The target was a type II toxin-antitoxin system RelE/ParE family toxin from Cytophagales.

Target sequence: MIVARVIWTEEAFVDLECIHEFIAQHSPKNAHQIIQNILSRTHQLEEFPQSGAIEQTLVKRNQEYRYLVEGNYKIIYSYHAQIQTVYIKVIFDTRSDPEELLKVT

Starting minibinder: QVLRIKFKSKNGVYHEFEIDEDAKDVRLYFSPDNGDFVEVDVDDDDDDDDEEYNRKALSKFFKLYRLYKKQVALKKLLQ

Predicted complex (target, then binder):
Amino acid sequence: MIVARVIWTEEAFVDLECIHEFIAQHSPKNAHQIIQNILSRTHQLEEFPQSGAIEQTLVKRNQEYRYLVEGNYKIIYSYHAQIQTVYIKVIFDTRSDPEELLKVT
Amino acid sequence: QVLRIKFKSKNGVYHEFEIDEDAKDVRLYFSPDNGDFVEVDVDDDDDDDDEEYNRKALSKFFKLYRLYKKQVALKKLLQ
């Protein structure tokens, strides 16, 4: 059984903090729940790093990007099989500007 | 339930948060030189108005991260 490492980039970690702070202004309980759900969702990538759908808007990049969906959030990641590593790159609010995906590097 | 977040800082150092919701505890580790992880000793502040905040490890997680970032920035400034 292959167990991949799941590594958050600093940018993705900041996205997570921003999501928490934004929602916590209105509902600290909802903010905690959403963050917990996102963390649990990404934890599955340790065993199933290719379980996310391919991100079609990024297929022309040198790197294949995939995503998971949790609530209103899309979690963009890449899987590097040679080093058995998943990088969480961006967390994107599906209700906001879709051009946010163009910031993935 | 124990959740782990591993992240890589801009300088390439791996860090790991370990969040234990049952114990209401959060620990931060880093891996100098890609060796064993060493726990970061970060002084914890209690907020008078954050009783619910102190009851949940995820809230402690973000507070601990902000304190850690401040400590790193302060050390850089004082050097």
């Amino acid at each position: 059984m292959i167990v991949a490492r799941v590594i958050w980039t600093e940018e993705a970690f900041v996205d997570l903090e921003c999501i928490h702070e934004f929602i916590a202004q209105h509902s600290p309980k909802n903010a905690h729940q959403i963050i917990q759900n996102i963390l649990s969702r990404t934890h599955q990538l340790e065993e199933f790093p290719q379980s996310g759908a391919i991100e079609q808007t990024l297929v022309k990049r040198n790197q294949e990007y995939r995503y998971l969906v949790e609530g209103n959030y899309k979690i963009i990641y890449s899987y590097h099989a040679q080093i058995q590593t998943v990088y969480i790159k961006v967390i994107f609010d599906t209700r906001s500007d879709p051009e946010e995906l163009l910031k993935v590097t | 339930q124990v959740l782990r977040i591993k992240f890589k800082s801009k300088n390439g150092v791996y860090h790991e948060f370990e969040i234990d919701e049952d114990a209401k505890d959060v620990r931060l580790y880093f891996s100098p030189d890609n060796g064993d992880f060493v726990e970061v000793d970060v002084d914890d502040d209690d907020d008078d108005d954050d009783e619910e905040y102190n009851r949940k490890a995820l809230s402690k997680f973000f507070k601990l991260y902000r304190l850690y970032k401040k400590q790193v920035a302060l050390k850089k400034l004082l050097q």

All structures and binding changes described here were computed predictions, and none was measured.

Y65V+R66N, compared with the starting design as reference, was predicted to reduce affinity. In the binder's helix, Y65 had rested against target F13 and R66 had formed salt bridges with target E17 and E21. Valine has less reach and asparagine has no charge, so either swap could have cost contacts, but the variant could not be placed reliably on the target.

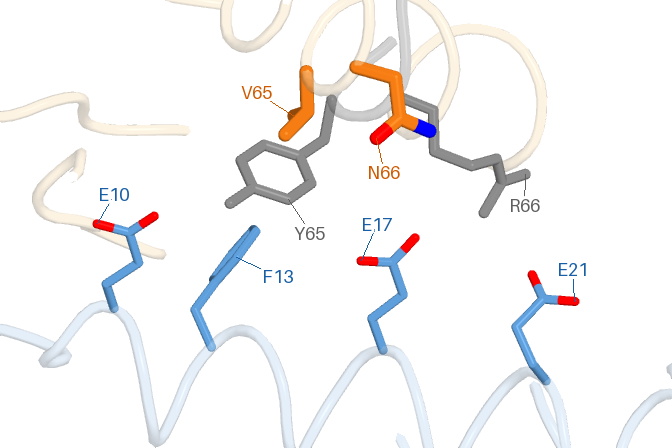
R66N and Y65V laid onto the earlier design's pose near target E10, F13, E17 and E21, with old side chains gray, new ones orange and target residues blue. Here and below, any dashes link polar atoms that lie close in one sampled model; the discussion ignores those that don't recur across predictions.

L3I+Y65F pushed predicted binding downward. Binder L3, on the first strand, had only grazed target Q36, L39 and S40. Phenylalanine kept the ring that Y65 had set against target F13, losing just the hydroxyl. Both swaps were conservative, and with no dependable model of the complex, neither could be singled out.

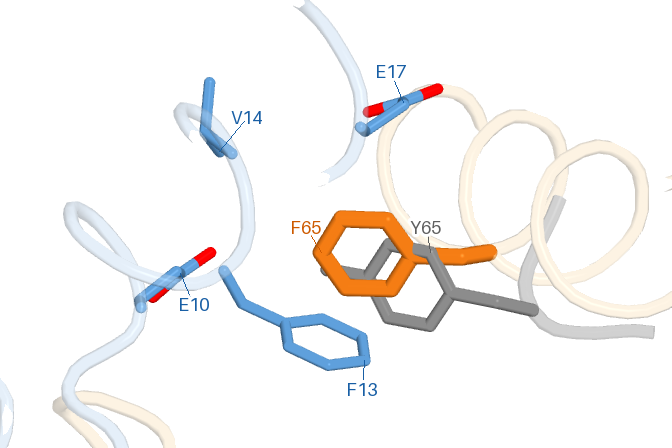
Y65F with target E10, F13, V14 and E17.

When V2N was introduced, modelled binding weakened. Binder V2 had no lasting contact with the target and the variant's pose was uncertain, so the contacts offered no explanation. Asparagine suits a β-strand less well than valine, which may have unsettled the first strand.

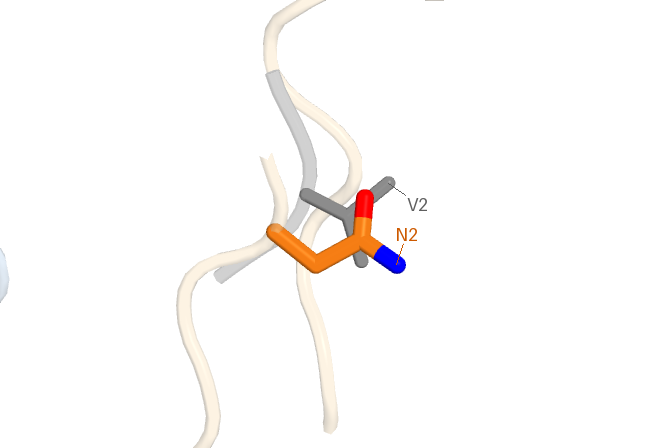
V2N, with no target residue close enough to be drawn.

Once L3S+I5M+E21A was made, the predicted interaction was undermined. Binder I5 had sat against a hydrophobic patch of target W8, F13 and L39, whereas binder L3 and the loop residue E21 had only brushed the target. No clear binding mode emerged. A flexible methionine may have fitted the patch less well than a β-branched residue, though the swaps were not separated.

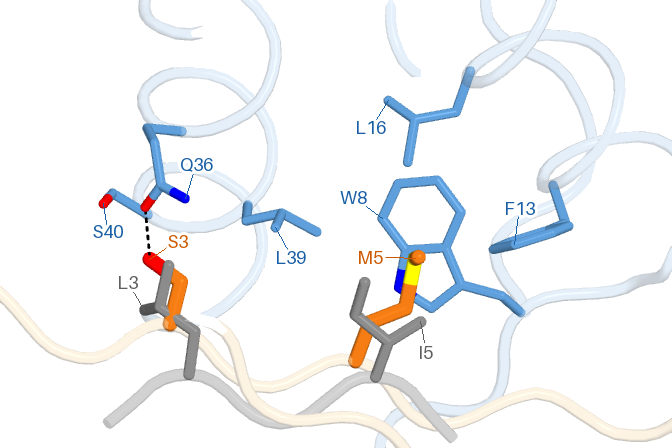
I5M and L3S with target W8, F13, L16, Q36, L39 and S40.

Predicted affinity after L3R was about unchanged. Where the binder's leucine had made glancing contact, arginine hydrogen-bonded to target Q36 and lay against L39. Its aliphatic stem and polar tip matched this mixed surface, but brought no evident gain, and the swap was not kept.

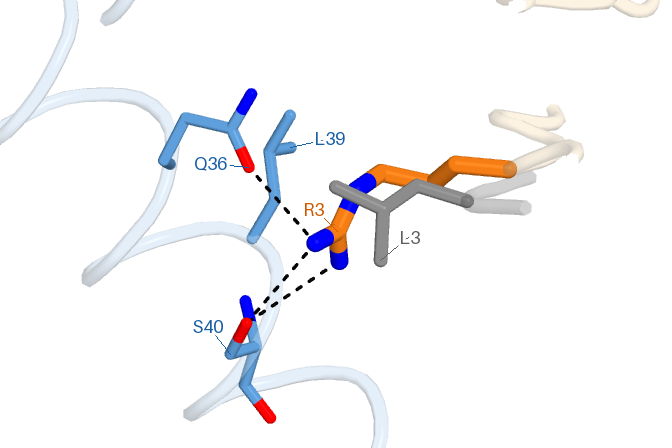
L3R with target Q36, L39 and S40.

K6E+G35E+Y65F was predicted to preserve the affinity of the reference. Binder K6 had leaned on target I7 and paired through its backbone with W8. Glutamate kept both interactions and added a salt bridge to target R5. Binder F65 stayed on target F13 and also reached E17, while position 35, in a loop, remained off the interface. An exposed salt bridge may be worth little, or the swaps may have offset one another. The starting design remained the reference.

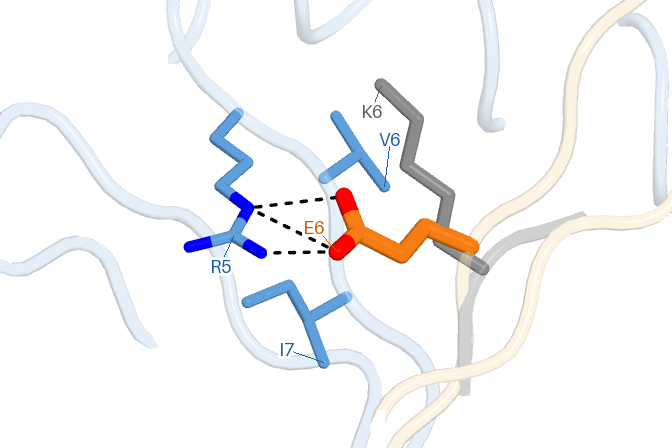
K6E with target R5, V6 and I7.

Y14A drove predicted binding down. From the binder's second strand, Y14 had covered target I7. The variant had no trustworthy pose, but as this was a single swap, the simplest inference was that alanine was too short to shield that hydrophobic side chain.

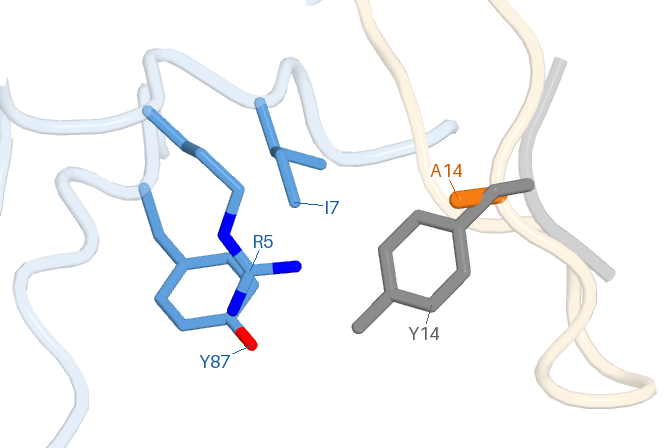
Y14A with target R5, I7 and Y87.

With K8F+K10N+L58Y in the binder, binding was expected to weaken. Binder K8 had made a backbone hydrogen bond with target W8, and K10, in the following loop, had contacted target E10. Binder L58 had nestled among H32, I35 and Q36 on a target helix. Tyrosine may have crowded that site, and asparagine removed a positive charge beside E10, but the complex was too uncertain to tell which mattered.

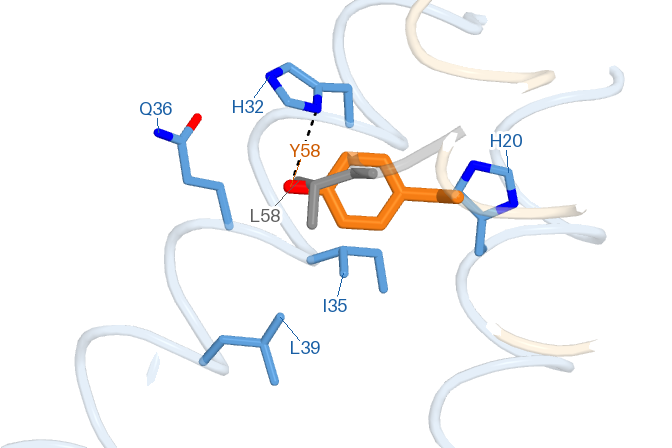
L58Y with target H20, H32, I35, Q36 and L39.

K6E+D43N undermined the modelled interaction and left no convincing pose. Binder D43 lay in a loop without steady target contact, and K6E had earlier been tolerated, with its backbone pairing to target W8 intact. The contacts did not explain the loss, which could have come from D43N or from K6E behaving differently without its earlier companions.

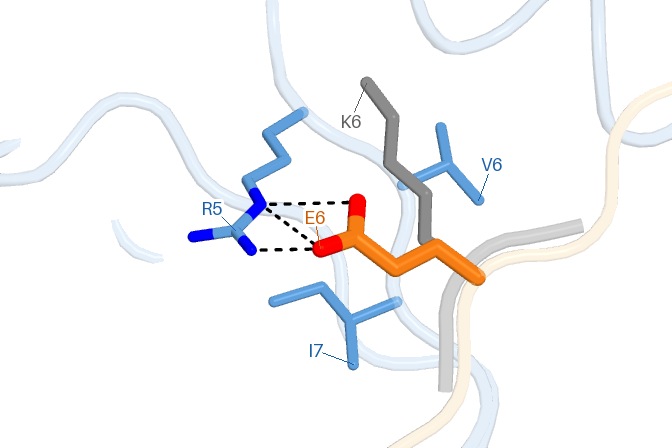
K6E beside target R5, V6 and I7.

Affinity after L58V+F61W+F62M was predicted to be reduced. These swaps remade the hydrophobic face of the binder's helix, where L58 had met target H32, I35 and Q36, F61 had met F13, and F62 had spanned L16, E17, H20 and I35. The variant did not dock with any certainty. Shrinking one side chain, enlarging another and removing a broadly engaged ring plausibly spoiled the fit, even though all stayed hydrophobic.

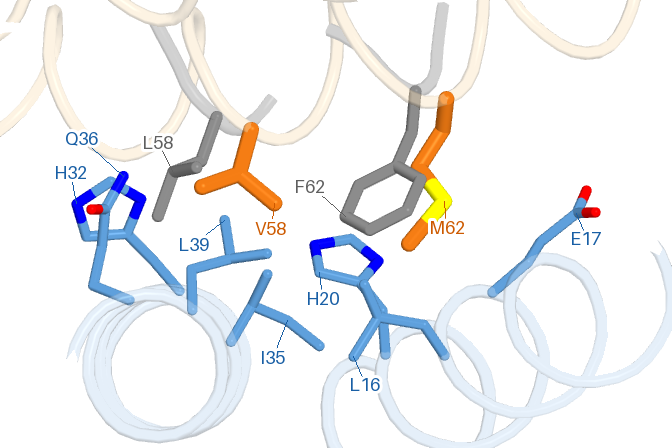
F62M and L58V with target L16, E17, H20, H32, I35, Q36 and L39.

K8E+R55E+S59D, compared with the reference, was predicted to enhance affinity greatly. In the binder's helix, S59 had hydrogen-bonded to target H32; aspartate kept that bond and added one to H20, as suits a carboxylate between histidines. Binder E8 lost the backbone bond to target W8 and only skimmed I7 and Y87, while loop position 55 made no steady contact before or after. Elsewhere, binder R4 gained a hydrogen bond with target H43 and binder Y14 one with R5, although binder K6, F7 and K10 lost contacts.

D59 offered the most direct explanation, but the trio also made the binder much more negative, and no swap was tested alone. All three were carried into the new reference.

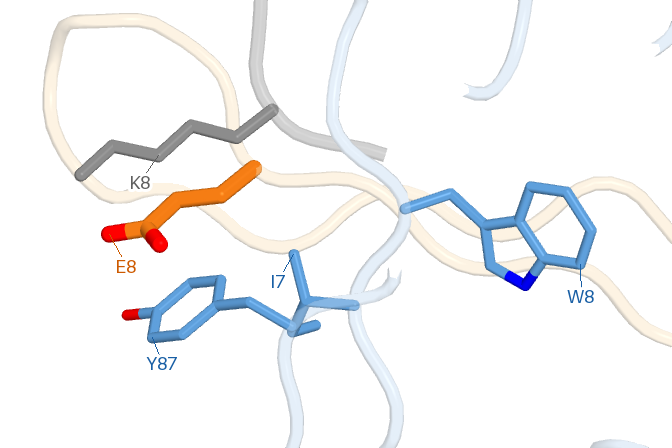
K8E with target I7, W8 and Y87.

F61M pushed predicted binding further upward and was kept. Like the phenylalanine before it, the methionine in the binder's helix lay against target F13. The contact changes came on the first strand, where binder F7 now touched target W8 and E10 and binder E8 regained backbone pairing with W8, while binder L3 and R4 lost their hold on target Q36, L39 and H43. A slimmer, more flexible side chain may have let the strand settle against the target's own.

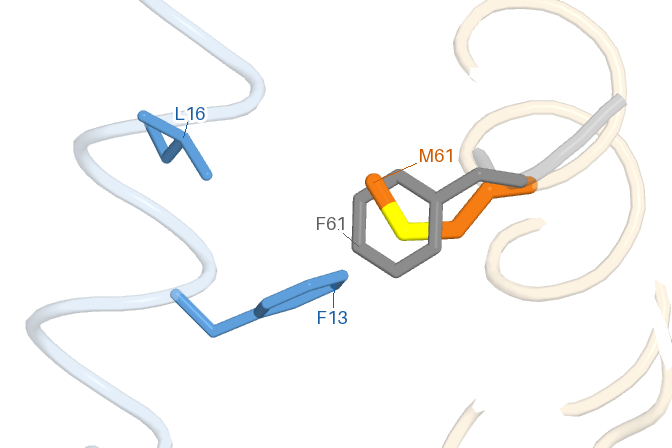
F61M with target F13 and L16.

When I5V+Y14L was introduced, modelled binding improved, and this variant became the reference. Binder V5 retained target F13 and L39 but no longer reached W8. Binder L14 covered target I7 as tyrosine had, and binder Y65 picked up contact with target E10. Taken with Y14A, this suggested that position 14 needed some hydrophobic bulk but not necessarily a ring. Which swap supplied the gain was unresolved.

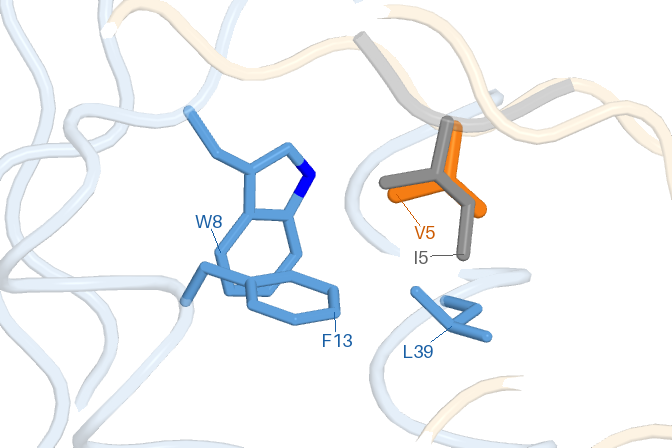
I5V with target W8, F13 and L39.

Once F7Y+E8A+F17H was made, the predicted interaction was severely undermined. Binder F7 had lain against target W8 and E10, binder E8 had paired with their backbone, and binder F17, on the second strand, had contacted target F13. No reliable pose remained. Both ring swaps brought polar groups to packing positions, and alanine is a modest strand former, so any of the three could have contributed.

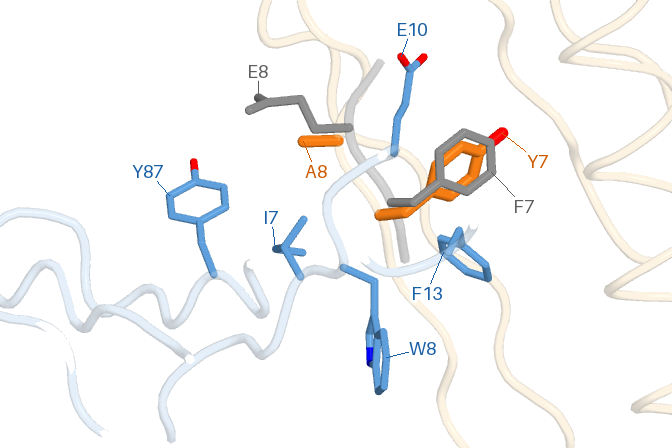
E8A and F7Y with target I7, W8, E10, F13 and Y87.

Predicted affinity after F17L+D44V+V72I was sharply reduced, and the binder's placement became uncertain. Only binder F17 had been in steady contact with the target, at F13; loop residue D44 and helix residue V72 had not. A second large loss involving F17 suggested that its phenyl ring mattered, although it had never been changed alone and the other swaps might have disturbed the binder's fold.

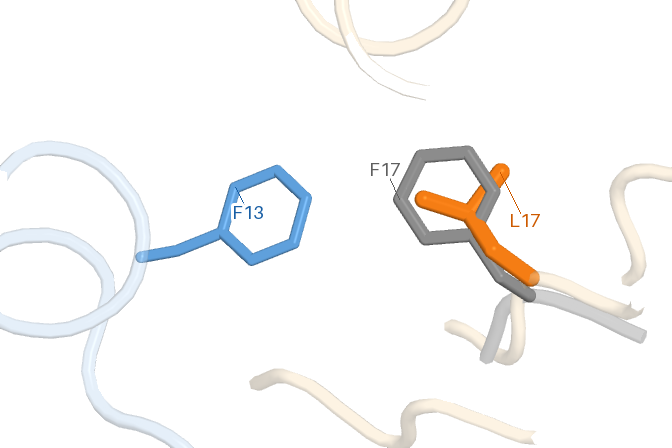
F17L with target F13.

L3V+L58N+Y65F was predicted to reduce affinity far below that of the reference. Binder V3 lost the leucine's contact with target L39. Binder N58 hydrogen-bonded to the backbone of target H32 and still touched I35, but no longer packed against H32 and Q36. Binder F65 kept target F13 and V14 but gave up the tyrosine's hydrogen bond to E10, contacting E17 instead. Binder Y68 took up a hydrogen bond to target E10, binder K69 switched its salt bridge from E10 to E17, and binder V5 and F7 lost contacts. The new polar bonds apparently did not repay the lost packing. Y65F had been tolerated once, before the hydroxyl's bond to E10 appeared, so its share was unclear.

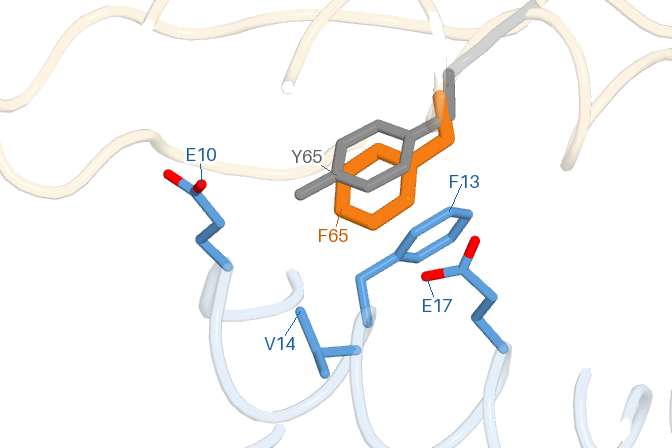
Y65F with target E10, F13, V14 and E17.

The best design overall carried I5V+K8E+Y14L+R55E+S59D+F61M. It had a confidently modelled interface and was predicted to bind far better than the starting design.

Final sequence: QVLRVKFESKNGVLHEFEIDEDAKDVRLYFSPDNGDFVEVDVDDDDDDDDEEYNEKALDKMFKLYRLYKKQVALKKLLQ

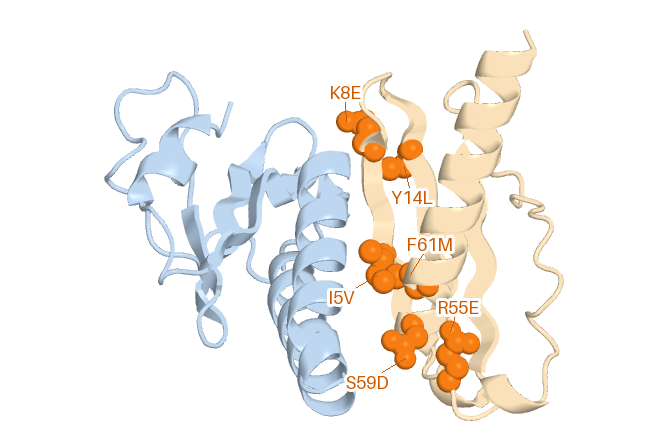
The whole final complex, with the target pale blue, the binder pale orange and side chains that differ from the start shown as orange spheres.

For this target, the predictions favored a binder strand whose positions 6 and 8 paired through the backbone with target W8 and E10, with phenylalanine at 7 and a sizeable hydrophobic residue at 14 over target I7. Around target F13 they favored a small β-branched residue at binder position 5, phenylalanine at 17 and methionine over phenylalanine at 61. The binder's helix did best with L58 against target H32, I35 and Q36, F62 across both target helices, and Y65 offering its ring to target F13 and its hydroxyl to E10. Charges complemented the rim, with binder D59 at target H20, binder R66 at target E17 and E21, and binder K69 at target E10.

The predictions disfavored alanine at binder position 14, asparagine at 2, and combinations that replaced F17, L58, F62 or R66, particularly those putting polar groups into the hydrophobic contacts. Most of those preferences rested on grouped swaps, and an added hydrogen bond or salt bridge did not by itself ensure a predicted gain.